# Shaping a nanobody against ComFB

The nanobody studied here covers a largely helical surface of the competence protein ComFB from Eubacteriales, where hydrophobic side chains lie among charged and polar ones. Nothing has been measured in a lab: the structures are predictions, and each effect is judged by how a computer model rates the interface.

Target sequence: MHLFNVMETLVMDVIDETVKQKKLCDCPRCRLDTAAIALNNLPPVYVVTAEGQSIKSNFSQYRIDAMRMVAKAVEVVKHQPHHKAGA

Starting nanobody: QVQLQESGGGLVQPGGSLRLSCAASGDVSDILFVGWYRQSPGKQRELVATILSSGRIDHVYSVKGRFTISRENAKNAWYLQMNSLKPEDTGVYYCHALMYSAQESWGQGTQVTVSS

Predicted complex (target, then binder):
């Protein structure tokens, strides 16, 4: 039995997809900066389970909220690069 | 920028079917996901279904098993197949897109009326 924030999972999934689509740099700094900005602007959704918890009426909305905030975070990270040397 | 245009709404009897279409133009490669929303008179707009650029599909519980969202990449088009329609499904249906650039676009809406 585990306590975790569903938004962390959703945000990291969206960031992985964004990198695969080449809309965000695939480096640890850009990934984590994006995650931090997105998560700091999302209400957490804590659940208790080993397998995850079905939040049937709000699950799609949580994913949409995460996608919206990650998209905004990506725009911030793209305009404030931390690794322009060599990368 | 992405522009969206819905079509396929109309009047249908309970138990009937409709297929809504959403055509996208502009920078369609920037689309992260497309969703269908609906708004009944006097109510707030509510999510119905989404499809991500990856192909992942989610439906809200109230329409699960009756509505199917799909995508036709060659036409930059998305569809909402609505089966077993009920009077409670009546409303204006909107196509919505979120872009990787964080911009959002909405269509003008198409009326769906389910009435005997």
């Amino acid at each position: 039995m585990h306590l975790f924030n569903v938004m962390e999972t959703l945000v990291m999934d969206v960031i992985d997809e964004t990198v695969k689509q080449k809309k965000l740099c695939d480096c640890p700094r850009c990934r984590l900066d994006t995650a931090a900005i997105a998560l700091n602007n999302l209400p957490p959704v804590y659940v208790v389970t080993a397998e995850g918890q079905s939040i049937k009426s709000n699950f799609s909305q949580y994913r949409i909220d995460a996608m919206r905030m990650v998209a905004k975070a990506v725009e911030v990270v793209k305009h404030q690069p931390h690794h322009k040397a060599g990368a | 920028q992405v522009q969206l245009q819905e079509s396929g709404g109309g009047l249908v009897q309970p138990g009937g079917s409709l297929r809504l279409s959403c055509a996208a133009s502009g920078d369609v490669s920037d689309i992260l996901f497309v969703g269908w929303y609906r708004q009944s008179p006097g109510k707030q707009r509510e999510l119905v279904a989404t499809i991500l650029s990856s192909g992942r599909i989610d439906h809200v519980y109230s329409v699960k098993g009756r509505f199917t969202i799909s995508r036709e990449n060659a036409k930059n088009a998305w569809y909402l197949q609505m089966n077993s329609l009920k009077p409670e499904d009546t409303g204006v249906y909107y196509c919505h897109a979120l872009m990787y650039s964080a911009q959002e676009s909405w269509g003008q809406g198409t009326q769906v009326t389910v009435s005997s």

Residues are numbered sequentially along each chain, without an antibody numbering scheme. Every mutation is in the binder, and each step is compared with the working design, the best so far.

## Step 1: D30I, S54R, L98W

Binder Asp30 in CDR1 forms a salt bridge with target Lys23, Ser54 in CDR2 grazes Glu17, and Leu98 in CDR3 rests on Met67 and Arg68. What do three bulkier side chains do?

The predicted effect is strongly negative, and no reliable pose emerges. The lost charge pair or crowding by tryptophan could be responsible, but the mutations cannot be separated.

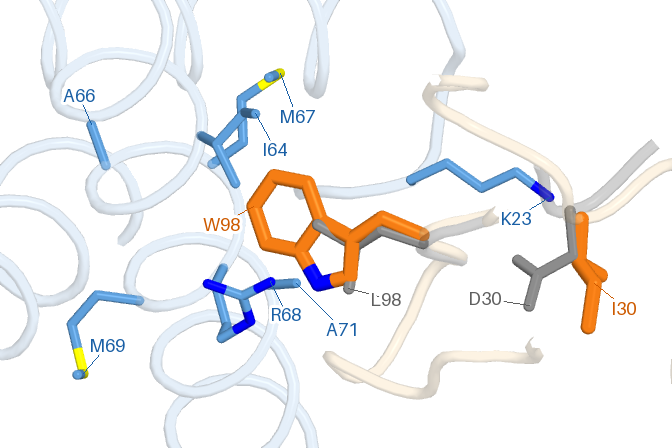
L98W and D30I, overlaid on the earlier pose near Lys23, Met67 and Arg68, with old side chains gray, new ones orange and target residues blue. Dashes in these pictures mark polar contacts in a single prediction; the text follows the consensus of the predictions, so the two can differ.

## Step 2: D30E, L52K, S101H

Binder Asp30 pairs with target Lys23, Leu52 in CDR2 lies against Arg63 and Met67, and Ser101 in CDR3 brushes Glu75. How does this trio fare?

It is a far poorer predicted binder and cannot be placed with confidence. Glutamate preserves the charge at 30, whereas lysine brings a positive charge toward target Arg63, one possible cause.

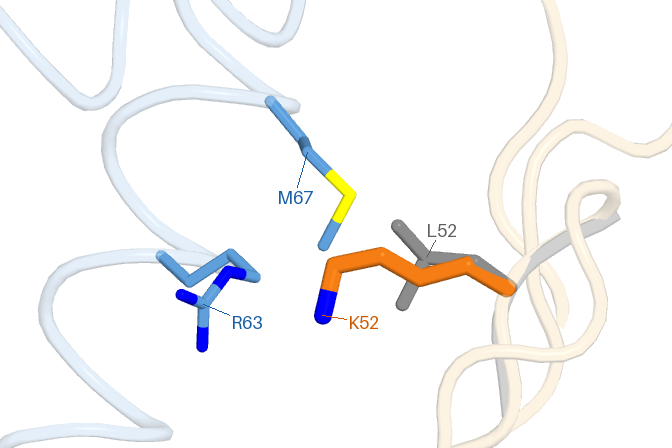
L52K, overlaid on the earlier pose beside target Arg63 and Met67.

## Step 3: L52S

What if binder Leu52 alone changes, from a hydrophobic residue against target Arg63 and Met67 to a small polar one?

Predicted binding is about the same. Ser52 only skims Met67, so the leucine's packing seems dispensable. The mutation is not kept.

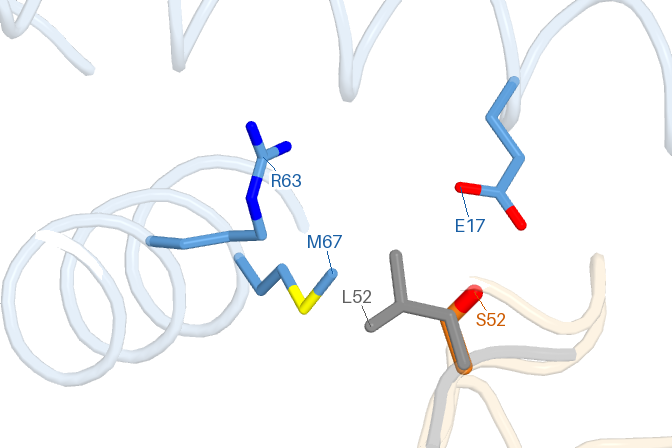
L52S with target Glu17, Arg63 and Met67.

## Step 4: H59Y

Binder His59 in CDR2 makes only glancing contact with target Ser60. Does tyrosine make a difference?

The calculation is indifferent, and histidine stays. Tyr59 gains a hydrogen bond to target Asn58, but it involves backbone and may say little about side-chain preference.

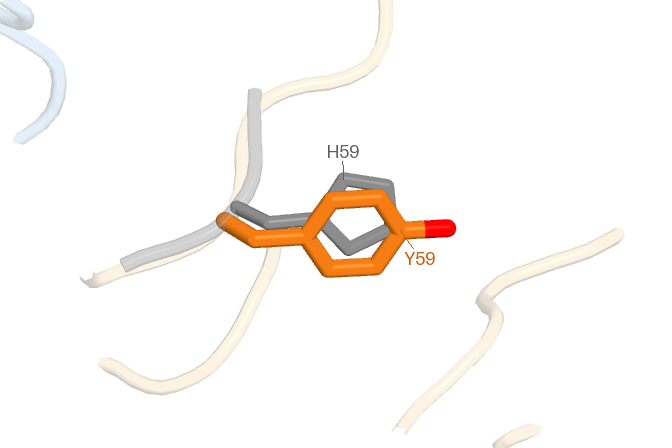
H59Y, with no target residue near enough to draw.

## Step 5: L32I, S53W, A102P

Binder Leu32 in CDR1 sits on target Met67, Ser53 in CDR2 grazes Glu17, and Ala102 in CDR3 fits against Ala71 and Lys72. What follows from reshaping all three loops?

The variant is disfavored by the calculation, and its pose is uncertain. Proline may distort CDR3, or tryptophan may lack room.

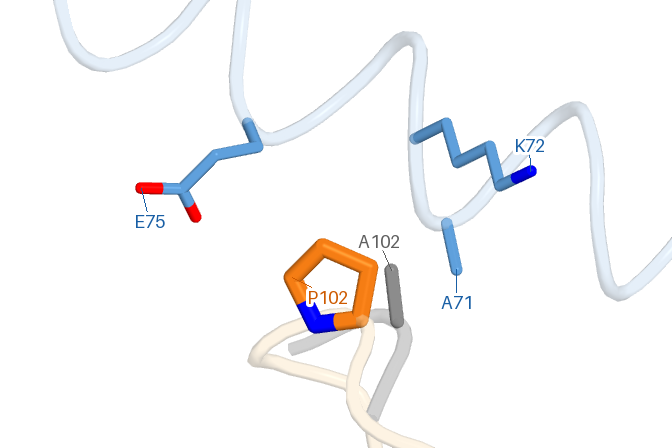
A102P beside target Ala71, Lys72 and Glu75.

## Step 6: S29F, L32N, E104Q

Binder Ser29 in CDR1 brushes target Lys23, Leu32 covers Met67, and Glu104 in CDR3 forms a salt bridge with Arg68. How does the interface take one aromatic ring and two amides?

The set is predicted to diminish binding sharply, leaving no dependable pose. Asparagine is a poor chemical match for methionine, though either other mutation could contribute.

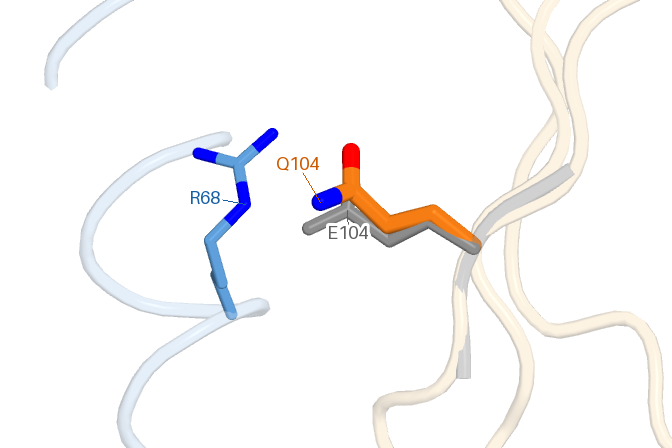
E104Q, overlaid on the earlier pose beside target Arg68.

## Step 7: L32W, Y100I, S101G

Binder Leu32 meets target Met67, Tyr100 in CDR3 spreads across Thr18, Gln21 and Lys23, and Ser101 skims Glu75. What happens when CDR1 gains a ring and CDR3 loses one?

The predicted effect is negative, with no trustworthy pose. Isoleucine probably cannot span tyrosine's patch, and glycine may loosen the loop, but neither is tested alone.

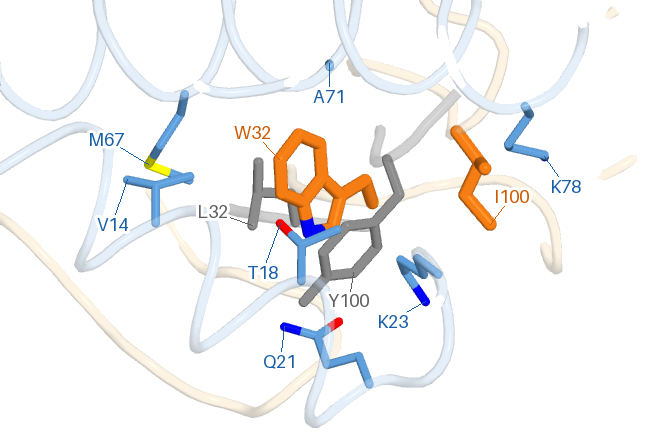
Y100I and L32W among target residues including Thr18, Gln21, Lys23 and Met67.

## Step 8: V34M, R56K, I57T

Binder Val34 in CDR1 and Ile57 in CDR2 have no lasting target contact, while Arg56 leans on the like-charged target Arg63. Do these mutations matter?

Predicted binding hardly moves, and none is kept. Met34 and Thr57 make no stable contact either. Lys56 loses the packing but retains the charge, and binder Asp58 gains a hydrogen bond to target Ser60, so small changes may cancel.

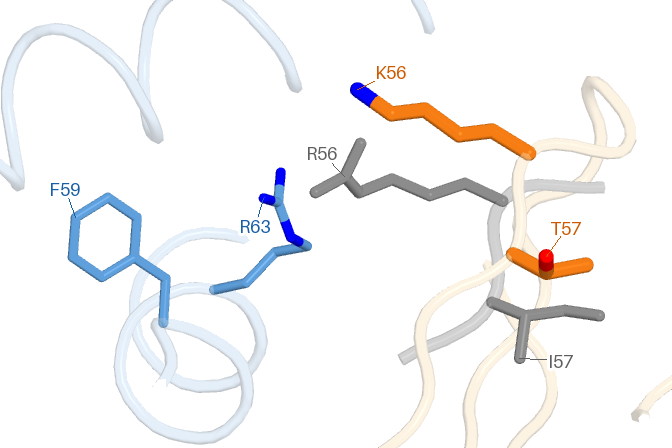
R56K and I57T with target Phe59 and Arg63.

## Step 9: L98G

Binder Leu98 presses against target Met67 and Arg68. What does removing its side chain do?

The mutation is predicted to boost binding and enters the working design. Gly98 has no stable target contact, but binder Phe33 now reaches Arg68. Leucine and the phenylalanine ring may have been competing for space.

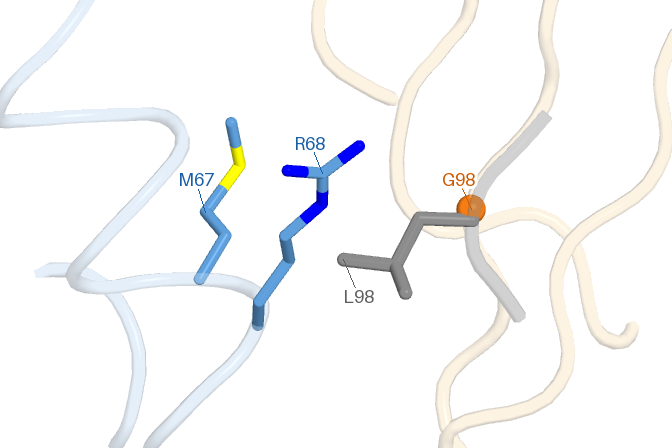
L98G beside target Met67 and Arg68.

## Step 10: L32M, L52S, S53A

Binder Leu32 touches target Met67, Leu52 lies on Arg63 and Met67, and Ser53 grazes Glu17. What comes of a flexible methionine alongside two smaller CDR2 residues?

This is a much better predicted binder, and all three mutations are carried forward. Met32 keeps the Met67 contact, Ser52 brushes Glu17, and Ala53 brushes Gln21. Binder Ser54 gains a hydrogen bond to target Glu17, suggesting that a slimmer CDR2 settles closer. L52S alone was neutral earlier, so the gain may depend on its companions or on Gly98.

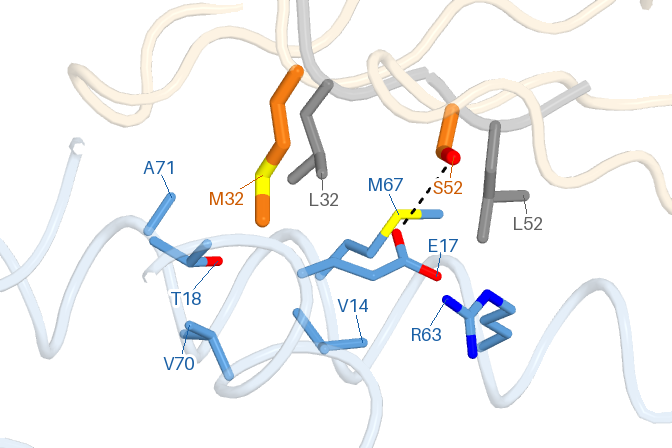
L32M and L52S among target residues including Glu17, Arg63 and Met67.

## Step 11: S52Y, S54R, Y100Q

Binder Ser52 skims target Glu17, Ser54 hydrogen-bonds to it, and Tyr100 covers Thr18, Gln21 and Lys23. How do a larger CDR2 and a glutamine at 100 fare?

The calculation strongly disfavors them and settles on no clear pose. Arginine could in principle pair with Glu17 but may be too long here, and the loss of Tyr100's ring is another candidate.

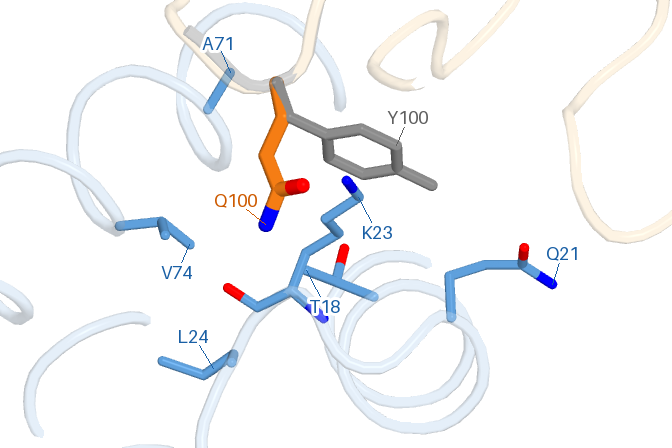
Y100Q, overlaid on the earlier pose near target Thr18, Gln21 and Lys23.

## Step 12: R56W

Binder Arg56 rests against target Arg63, positive beside positive. What does an uncharged aromatic residue do there?

The predicted effect is neutral, so arginine remains. Trp56 contacts Ser60, Arg63 and Met67, and binder Asp58 hydrogen-bonds to target Ser60. These contacts do not explain the lack of gain.

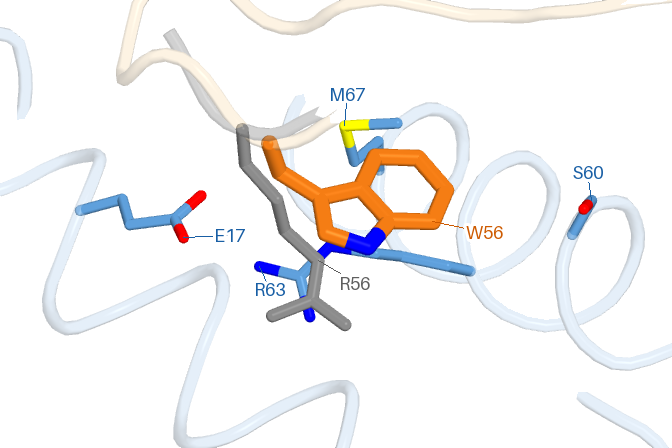
R56W with target Glu17, Ser60, Arg63 and Met67.

## Step 13: S54N, Y100E, A102F

Binder Ser54 bonds to target Glu17, Tyr100 lies over Thr18, Gln21 and Lys23, and Ala102 nestles against Ala71 and Lys72. What if all three are replaced?

The result is a far poorer predicted binder without a convincing pose. Any attraction between Glu100 and Lys23 may be outweighed by lost ring packing, crowding at 102 or a disturbed bond to Glu17.

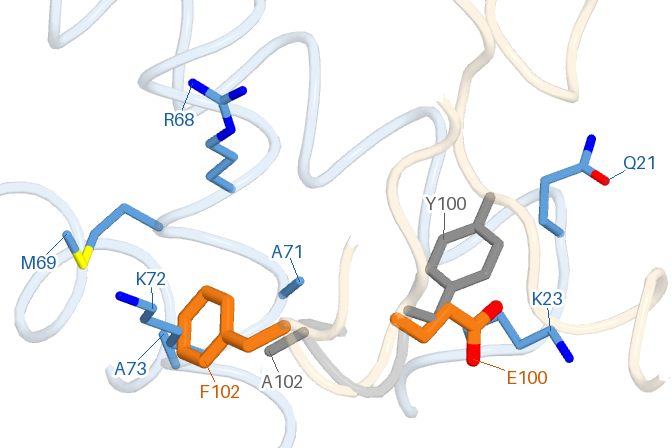
A102F and Y100E, overlaid on the earlier pose near target Gln21, Lys23, Ala71 and Lys72.

## Step 14: E104A

Binder Glu104 both lies against target Arg68 and forms a salt bridge with it. What does trimming it to alanine do?

Predicted binding is essentially unchanged, and glutamate stays. Ala104 loses contact, but binder His96 gains a hydrogen bond to Arg68, which may compensate.

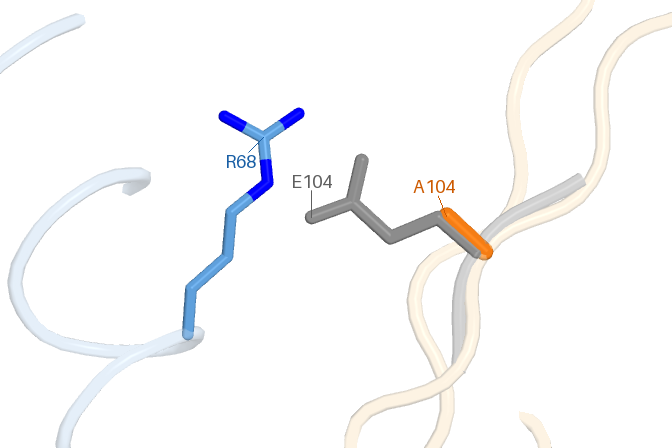
E104A beside target Arg68.

## Step 15: S29G, D58S, Y100V

Binder Ser29 now has a backbone hydrogen bond to target Lys23, Asp58 in CDR2 lightly touches Ser60 and Arg63, and Tyr100 covers Thr18, Gln21 and Lys23. What does shrinking all three do?

The predicted effect is strongly negative, and the pose is unresolved. Every variant lacking Tyr100 has fared worse, which suggests that its ring matters, although other mutations always accompany its loss.

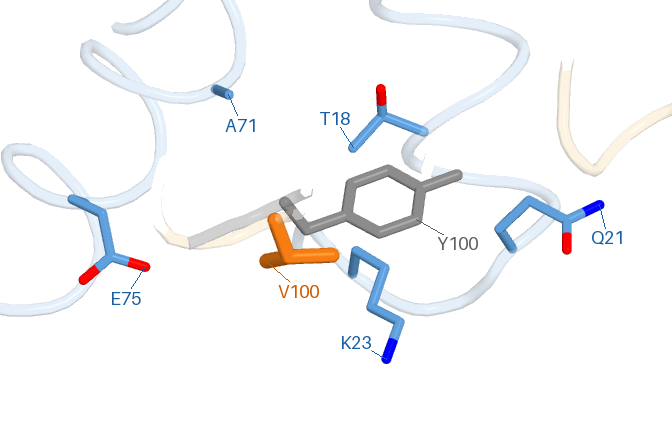
Y100V, overlaid on the earlier pose near target Thr18, Gln21 and Lys23.

## Step 16: F33V, I57T, G98L

Binder Phe33 in CDR1 contacts target Ile64, Met67 and Arg68, while Ile57 and Gly98 have no lasting target contact. What happens when bulk moves from 33 to 98?

The combination is favored by the calculation and becomes the working design. Val33 holds Ile64 and Met67, Leu98 again covers Met67 and Arg68, and Thr57 makes no stable contact. Together with step 9, this suggests that the patch prefers one large side chain at 33 or 98 to two, though no mutation is isolated here.

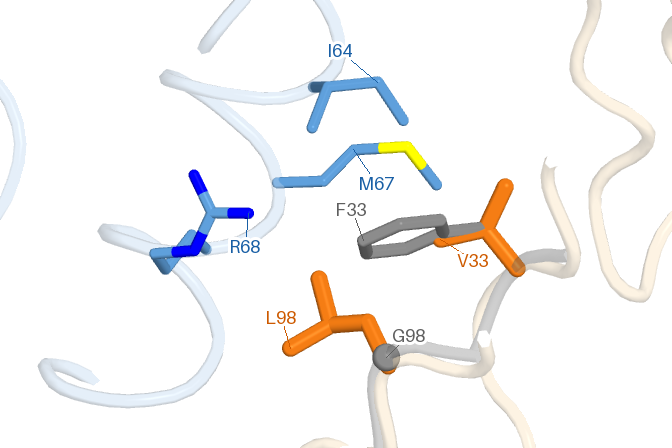
F33V and G98L with target Ile64, Met67 and Arg68.

## What the predictions favor on ComFB

The best design overall comes from step 16 and differs from the start by L32M, F33V, L52S, S53A and I57T. It is a far better predicted binder, with a confidently modelled interface.

Final nanobody: QVQLQESGGGLVQPGGSLRLSCAASGDVSDIMVVGWYRQSPGKQRELVATISASGRTDHVYSVKGRFTISRENAKNAWYLQMNSLKPEDTGVYYCHALMYSAQESWGQGTQVTVSS

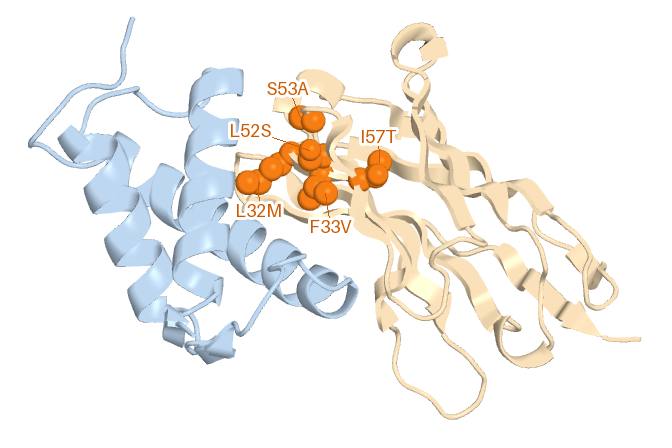
The final complex, with the target pale blue, the binder pale orange and side chains that differ from the start as orange spheres.

The predictions favor uncrowded hydrophobic cover for target Ile64, Met67 and the stem of Arg68. Binder Met32, Val33 and Leu98 supply it, with Thr50 also on Ile64 and framework Leu47 on Ser60 and Gln61. Beside target Glu17 and Gln21, they favor small residues at binder positions 52 to 54, including a serine that hydrogen-bonds to Glu17. Binder Tyr100 over target Thr18 and Lys23, and compact Ala102 against Ala71 and Lys72, look worth keeping, although the evidence comes from combined mutations.

Charge seems less decisive at binder positions 56 and 104, where neither removing the like charge near target Arg63 nor deleting the salt bridge to Arg68 shifts predicted binding appreciably. The calculations caution against large residues at both 33 and 98 and, more tentatively, against enlarging 52 to 54 or 102, putting a polar residue at 32, or giving up the ring at 100.